The starting design is a nanobody that rests its CDR2 and CDR3 loops against a DUF551 domain-containing protein from Pseudomonadota.

Target: MSEQAYRAAVDAAVARWRLDRRGEPLTCLAFDGALPGRCHENAAAYVTKHGGEVVRGFLVMHPDGWPEVWVMPHSVVRTETGLVDVTLPADQLRWLGFYPLLDAIDGFEKLAQRFTRESRPIAL

Starting nanobody: EVQLVESGGGLVQPGGSLTLSCAASGFTVSPSLMAWYRQAPGKKRELVAGIVLGRFTSYADSVKGRFTISRDNAKNSVYLQMNSLRAEDTAVYYCAADGPDSPPSLRSLDYWGQGTLVTVSS

Structure prediction before any mutation:
Amino acid sequence: MSEQAYRAAVDAAVARWRLDRRGEPLTCLAFDGALPGRCHENAAAYVTKHGGEVVRGFLVMHPDGWPEVWVMPHSVVRTETGLVDVTLPADQLRWLGFYPLLDAIDGFEKLAQRFTRESRPIAL
Amino acid sequence: EVQLVESGGGLVQPGGSLTLSCAASGFTVSPSLMAWYRQAPGKKRELVAGIVLGRFTSYADSVKGRFTISRDNAKNSVYLQMNSLRAEDTAVYYCAADGPDSPPSLRSLDYWGQGTLVTVSS
Repeated sequence: MSEQAYRAAVDAAVARWRLDRRGEPLTCLAFDGALPGRCHENAAAYVTKHGGEVVRGFLVMHPDGWPEVWVMPHSVVRTETGLVDVTLPADQLRWLGFYPLLDAIDGFEKLAQRFTRESRPIAL
Repeated sequence: EVQLVESGGGLVQPGGSLTLSCAASGFTVSPSLMAWYRQAPGKKRELVAGIVLGRFTSYADSVKGRFTISRDNAKNSVYLQMNSLRAEDTAVYYCAADGPDSPPSLRSLDYWGQGTLVTVSS
């Protein structure tokens, strides 16, 4: 279940990135009590206090000319006006595309802690 | 005025280790992408390692597992730890950076240091 489902989800995020490099738009939102590197906890805390829905997925990036596509697990919040990021600063977010999970993955947080950074070759 | 200054090059035995440093100054906003390139005599300059946003790293296949790039944001410096050095690692090593207001790109690296020589020889 587990690790194989997670790797398939990474591959799916990269496939979606190849079709649309921008991904889902994210708005940066400062949140008192947010902890650096704690995107799941921050998103959950925001939802508890302000409402919305935690959305899990991946941030995907490829610097032009680089041999690999980078993939990082991430959690954000769905609000009535769109997706908001309560963890990363705006100057980092503007270069990253967000791709929500298509299907839920049990234990996503544990797997994300083990696979904090994935990459795939830019070539097929 | 923007400057990148490399240091730490020198002569080292095969199997040895060396740490290169690149001090960045004169930037009003820290560069998104910093990289190490190298150029051996008679060869084209090649990417060795890069770091984006202080966290995303990549390496040339020839150095994976032996070299580590890192960045100290407080000192605005980037480092290359080189272990298990081989004769083919002999080259001038250059630090390079992208501009902070453009998408990260290896095709538009605007800032380069003058280079530091690494010689791996018995």

All structures and binding changes here are computed, not measured. Numbering runs sequentially along each chain, without an antibody scheme.

In CDR2, binder V52 and F56 cover a hydrophobic patch around target M61 and W70. In CDR3, binder P103 and P104 lie against target W95, while binder residues 104 to 107 gather around target D64. Each trial makes substitutions in the best design so far.

What happens in trial 1, with F56H/S58D?

Prediction: A large loss. Binder F56 originally covers target M61, W70, M72 and L96, and binder S58 hydrogen-bonds to target W66 and E68. The variant cannot be placed reliably. A more polar ring on that patch, or an acid near E68, could be responsible.

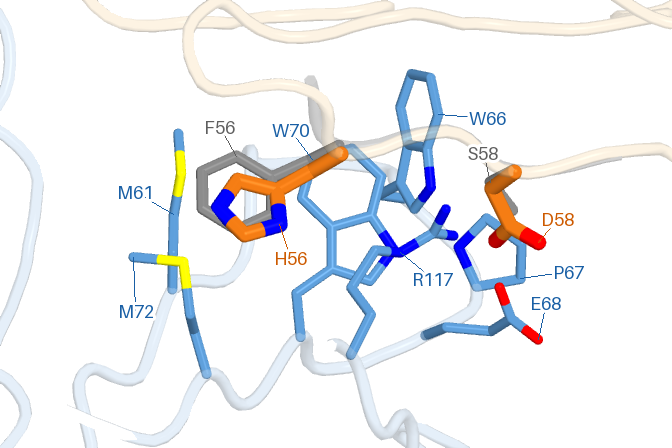
F56H/S58D laid onto the earlier pose near target M61, W66, E68 and W70, with old side chains gray, new ones orange and target residues blue. Dashes in these pictures mark polar contacts in a single prediction; only those that persist from model to model count as bonds in the text.

How does S105Y fare in trial 2?

Prediction: It is predicted to destabilize the complex greatly. This CDR3 serine hydrogen-bonds to target D64, and with tyrosine no dependable pose emerges. The bulky ring probably cannot put its hydroxyl in the same place.

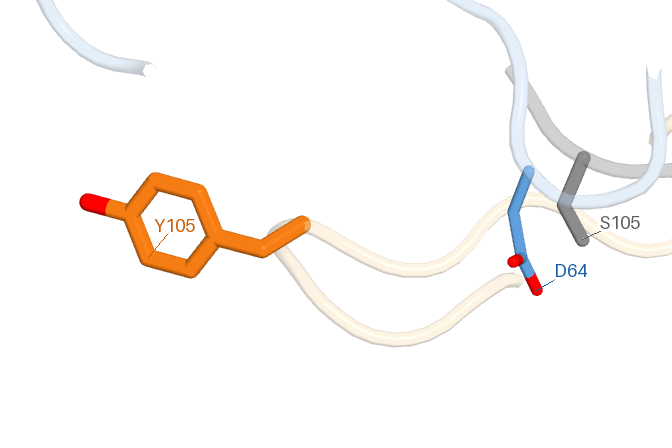
S105Y laid onto the earlier pose beside target D64.

What does S58A/L106F do in trial 3?

Prediction: A gain, and both substitutions carry forward. Binder A58 still touches target W66 and W70, though the serine's hydrogen bonds go, as does the salt bridge from binder K64 to target E68. Binder F106 keeps the backbone bond to target D64 and contact with W66, trading G65 for P63. Nonpolar packing may suit this area, but neither substitution is tested alone.

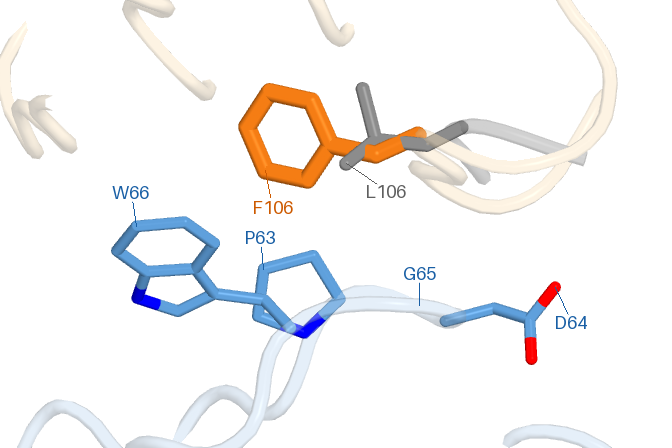
L106F near target P63, D64 and W66, with the old binder laid onto the new pose.

What about P103R in trial 4?

Prediction: It is predicted to stabilize the complex and is kept. In CDR3, proline touches target Y6 and W95, whereas arginine retains only W95. These contacts do not explain the gain.

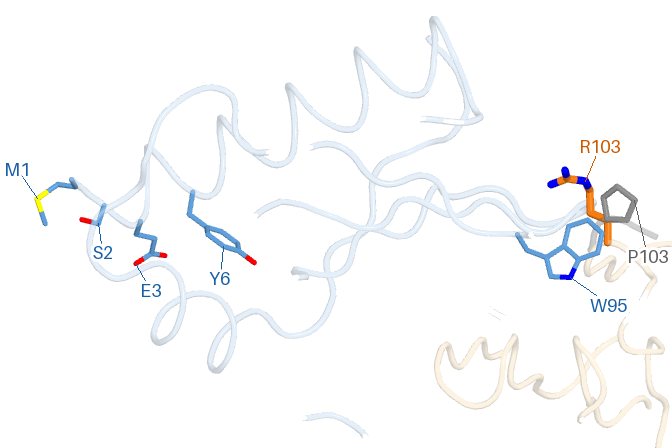
P103R with target E3, Y6 and W95.

How does the neighbouring P104R do in trial 5?

Prediction: A large loss. Arginine keeps the backbone bond to target D64 and contact with W95, but leaves M61 for R94. Several CDR2 contacts disappear too, although more binder residues reach W95. Proline's compact, rigid ring probably fits this site better.

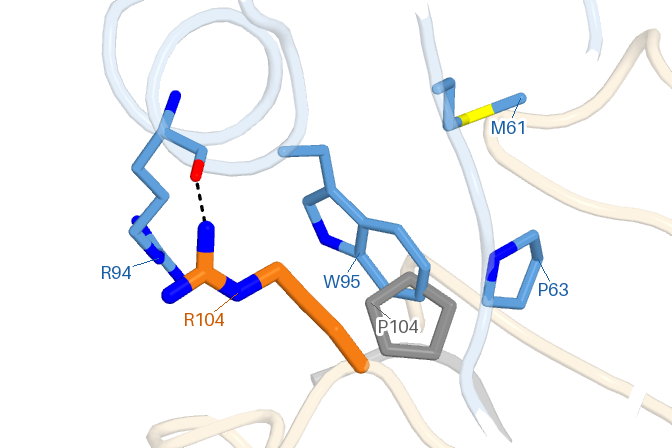
P104R among target M61, P63, R94 and W95.

What follows from R103P/R107N in trial 6?

Prediction: The pair is predicted to destabilize the complex severely. Binder P103 regains target Y6, while binder N107 has a hydrogen bond to target D64 in place of arginine's salt bridge and packing. Undoing the previous gain and removing a charge pair may both contribute.

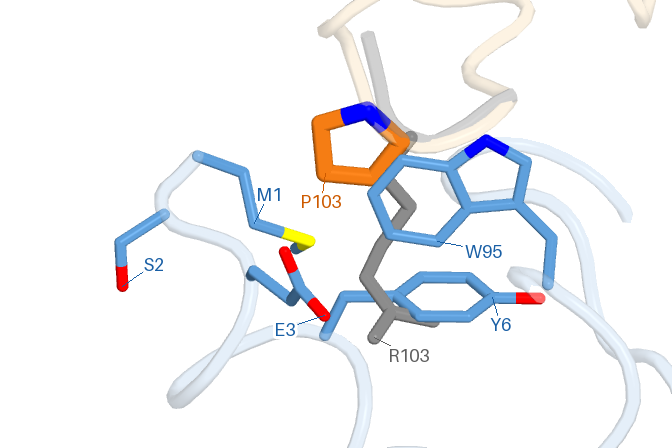
R103P near target Y6 and W95, with the old binder laid onto the new pose.

Where does P100A/R107N lead in trial 7?

Prediction: To a loss. Binder position 100 gives up its faint contact with target R94 and W95. Binder N107 only grazes target D64 and G65, and binder S105 lets go of D64. New contacts, including a salt bridge from binder R103 to D64, apparently do not compensate.

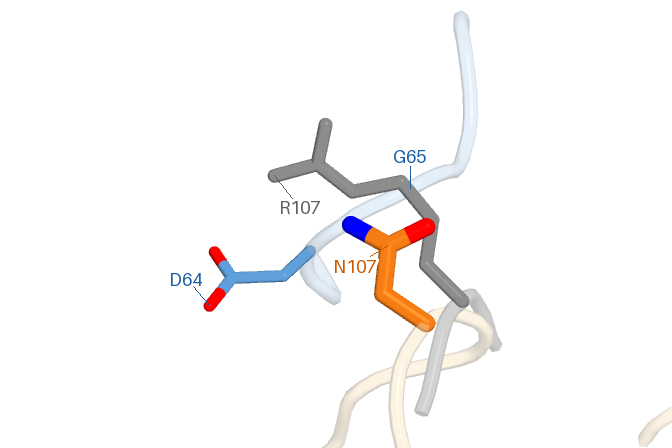
R107N beside target D64 and G65.

What does trial 8 show for S32R/F106I/R107G?

Prediction: A large loss. In CDR1, binder position 32 brushes target Q92 instead of W95. Binder I106 loses the ring's contacts with target P63 and W66, and glycine removes the salt bridge to target D64. The pose also shifts, so the blame is hard to divide.

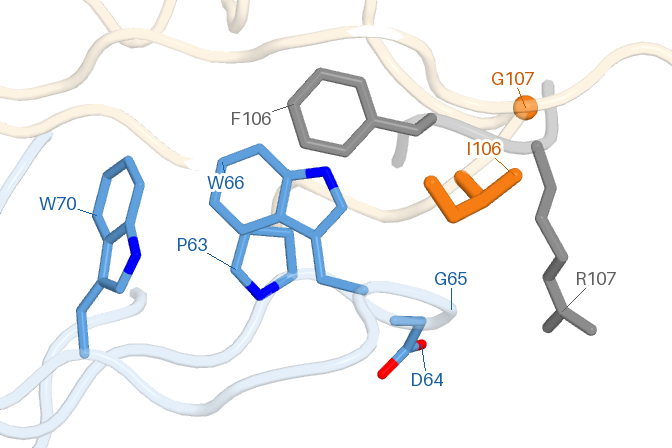
F106I/R107G with target P63, D64, G65 and W66.

How does trial 9 turn out, with F56I/P100I/R103D?

Prediction: These are predicted to destabilize the complex sharply. No trustworthy pose remains to inspect. Removing binder F56's ring from target W70 and M72 is one plausible cause, but replacing a loop proline and reversing a charge beside target W95 could also matter.

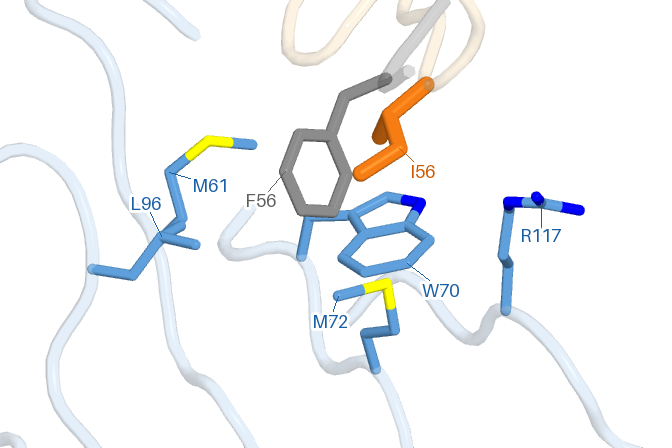
F56I with target M61, W70, M72 and L96.

What does F56D do alone in trial 10's place of comparison, the same best design so far? First, trial 10 itself: what comes of V52I/P100A/R107N?

Prediction: V52I/P100A/R107N brings a large loss. Binder I52 keeps target W70 but trades P63 for M61, and binder positions 105 and 107 again lose their bonds to target D64. Only V52I separates this from trial 7, so the extra bulk appears costly in this setting.

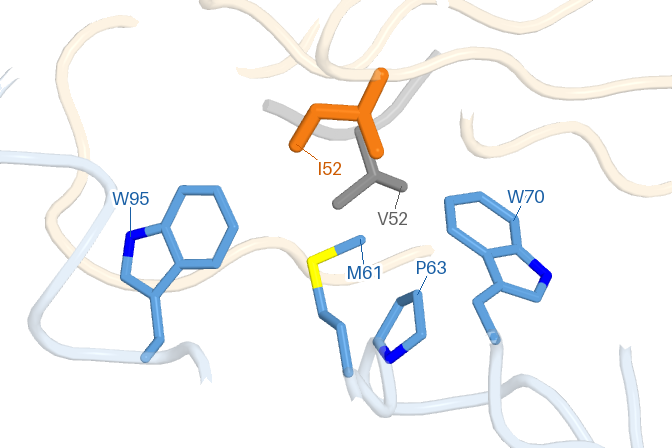
V52I among target M61, P63 and W70.

And F56D, in trial 11?

Prediction: A large loss. Phenylalanine lies against target W70, M72, L96 and R117, while the aspartate variant finds no convincing placement. This single substitution suggests that the mostly hydrophobic patch needs a broad nonpolar partner and tolerates a small charged one poorly.

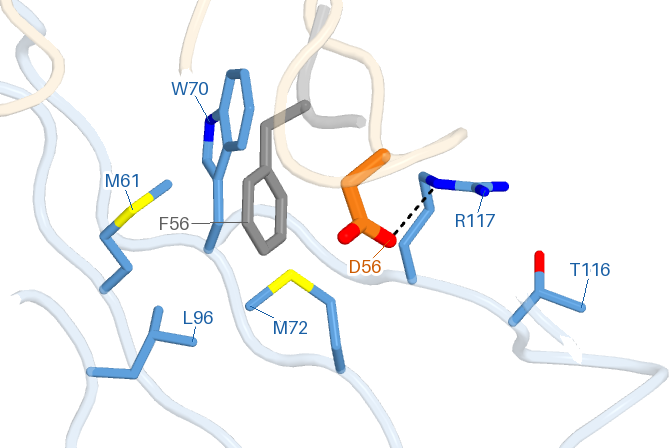
F56D with target W70, M72, L96 and R117.

What is the effect of L109P in trial 12?

Prediction: Essentially no change, and it is not kept. Neither side chain at this CDR3 position makes lasting contact with the target, which may explain the indifference.

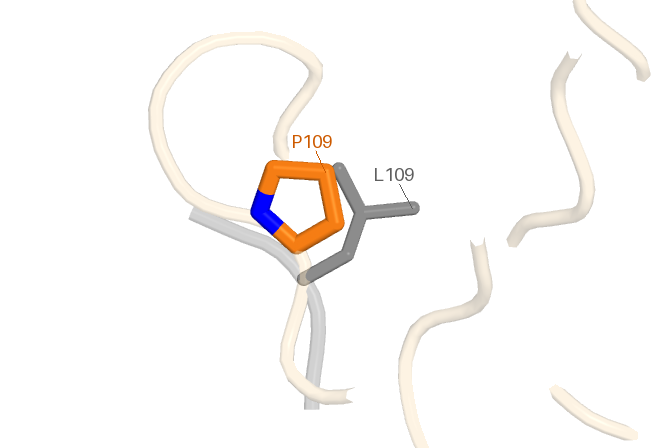
L109P, with no target residue near enough to draw.

How about R55H in trial 13?

Prediction: Stability stays about level, so arginine remains. In CDR2, histidine keeps the contact with target M72 and adds a hydrogen bond to Q92 and a backbone bond to R117, while binder V52 leaves target P63. Added hydrogen bonds need not bring a predicted gain.

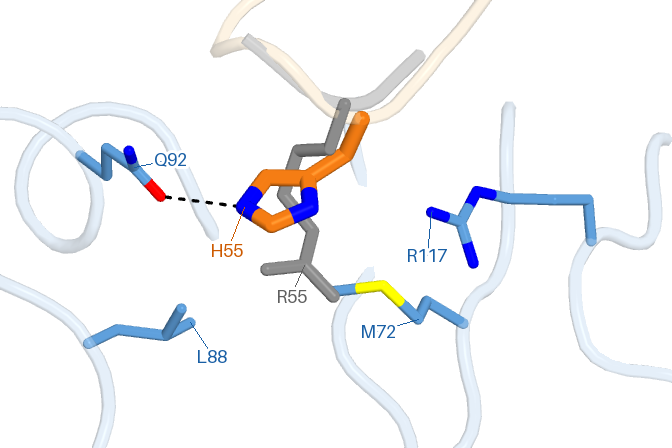
R55H near target M72, Q92 and R117.

What does P100Q/P104L bring in trial 14?

Prediction: A loss. Binder L104 preserves proline's contacts and adds target P63, while binder Q100 makes no lasting contact. However, binder D101 loses its salt bridge to target R94, and binder R103 leaves target W95. Replacing both prolines may reshape the loop between them.

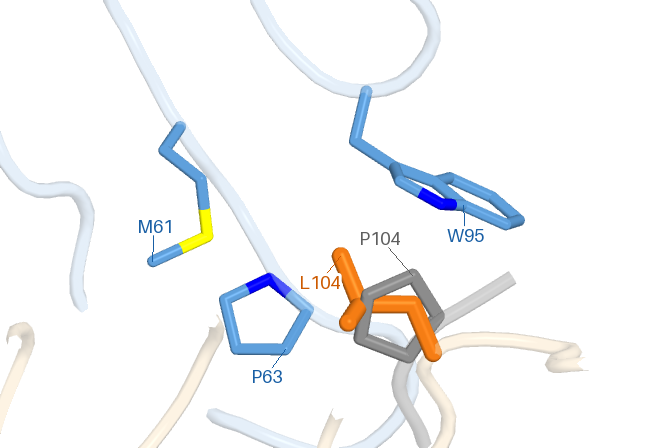
P104L with target M61, P63 and W95.

And what of P100Y by itself in trial 15?

Prediction: It is predicted to destabilize the complex greatly. Proline only skims target R94 and W95, tyrosine holds no contact, and binder S105 stops packing against target D64. Such small changes hardly explain the result, so proline may matter mainly for the shape of CDR3.

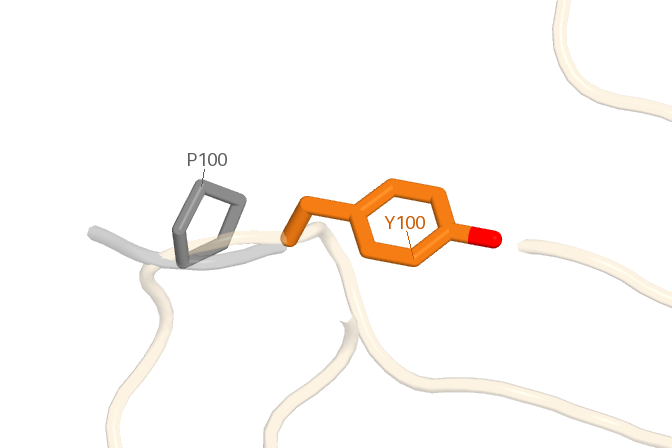
P100Y, with no target residue within drawing range.

What happens with S32T/R55M/D98N in trial 16?

Prediction: The set is predicted to stabilize the complex and becomes the best design so far. Binder T32 settles against target W95, which serine only brushes. Binder M55 extends arginine's contact with target M72 to L88, Q92 and L96. Binder position 98 has no stable contact either way. Better nonpolar packing is a plausible reason, though no single substitution can claim the gain.

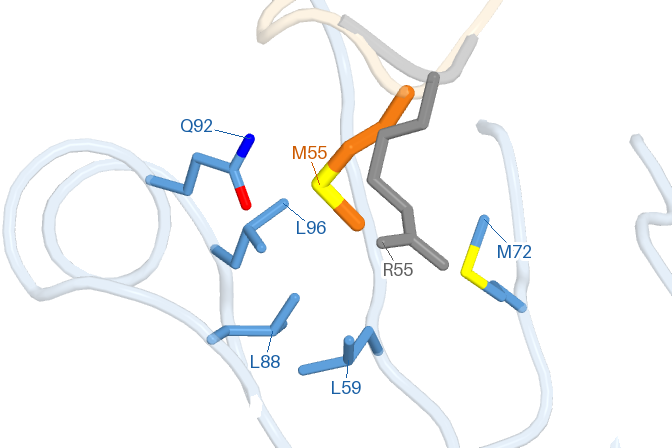
R55M among target M72, L88, Q92 and L96.

How does L53I/P100L/P104L fare in trial 17?

Prediction: A loss. Binder I53 gives up leucine's contacts with target M61 and W95 and its backbone bond to Q92. Binder L104 also loses target M61, and binder M55 leaves target L88 and Q92. A new backbone bond from binder L100 to target R94 seems insufficient to offset the thinner packing.

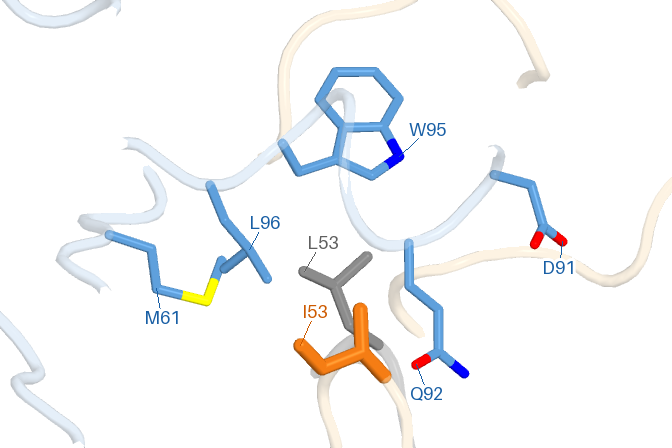
L53I with target M61, Q92, W95 and L96.

What does V52I/M55R/R107N do in trial 18?

Prediction: It is predicted to destabilize the complex. Binder I52 adds target M61, but binder R55 exchanges methionine's packing for hydrogen bonds to target Q92 and R117, and binder N107 gives up the salt bridge to target D64. Any of the three could contribute.

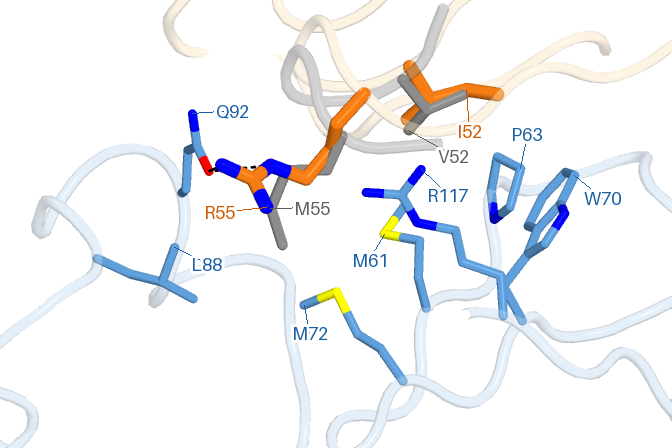
V52I/M55R near target M61, W70, M72, Q92 and R117.

The best design overall comes from trial 16. It carries S32T/R55M/S58A/D98N/P103R/L106F, with a confidently modelled interface and a large predicted gain over the start.

Final nanobody: EVQLVESGGGLVQPGGSLTLSCAASGFTVSPTLMAWYRQAPGKKRELVAGIVLGMFTAYADSVKGRFTISRDNAKNSVYLQMNSLRAEDTAVYYCAANGPDSRPSFRSLDYWGQGTLVTVSS

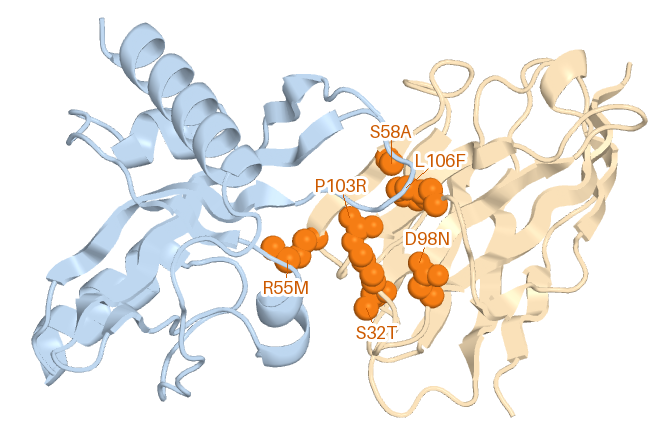
The final complex, with the target pale blue, the binder pale orange and side chains that differ from the start as orange spheres.

What, then, does this target want from a binder? The predictions favor a nonpolar CDR2 over target M61, W70, M72 and L96, with aromatic F56 flanked by binder V52, L53 and M55. They also favor small A58 and aromatic F106 against target W66, and binder T32 against target W95, although these three, like M55, are supported only in combination.

In CDR3, the predictions favor surrounding target D64 with backbone bonds from binder positions 104 and 106, a small hydrogen-bonding side chain at 105 and a positive arginine at 107. Arginine is preferred to proline at binder 103, whereas prolines are favored at 100 and 104, probably for loop shape. The changes to avoid are an acid at 56, bulk at 105, replacement of those two prolines, and combinations that remove binder R107's salt bridge to target D64.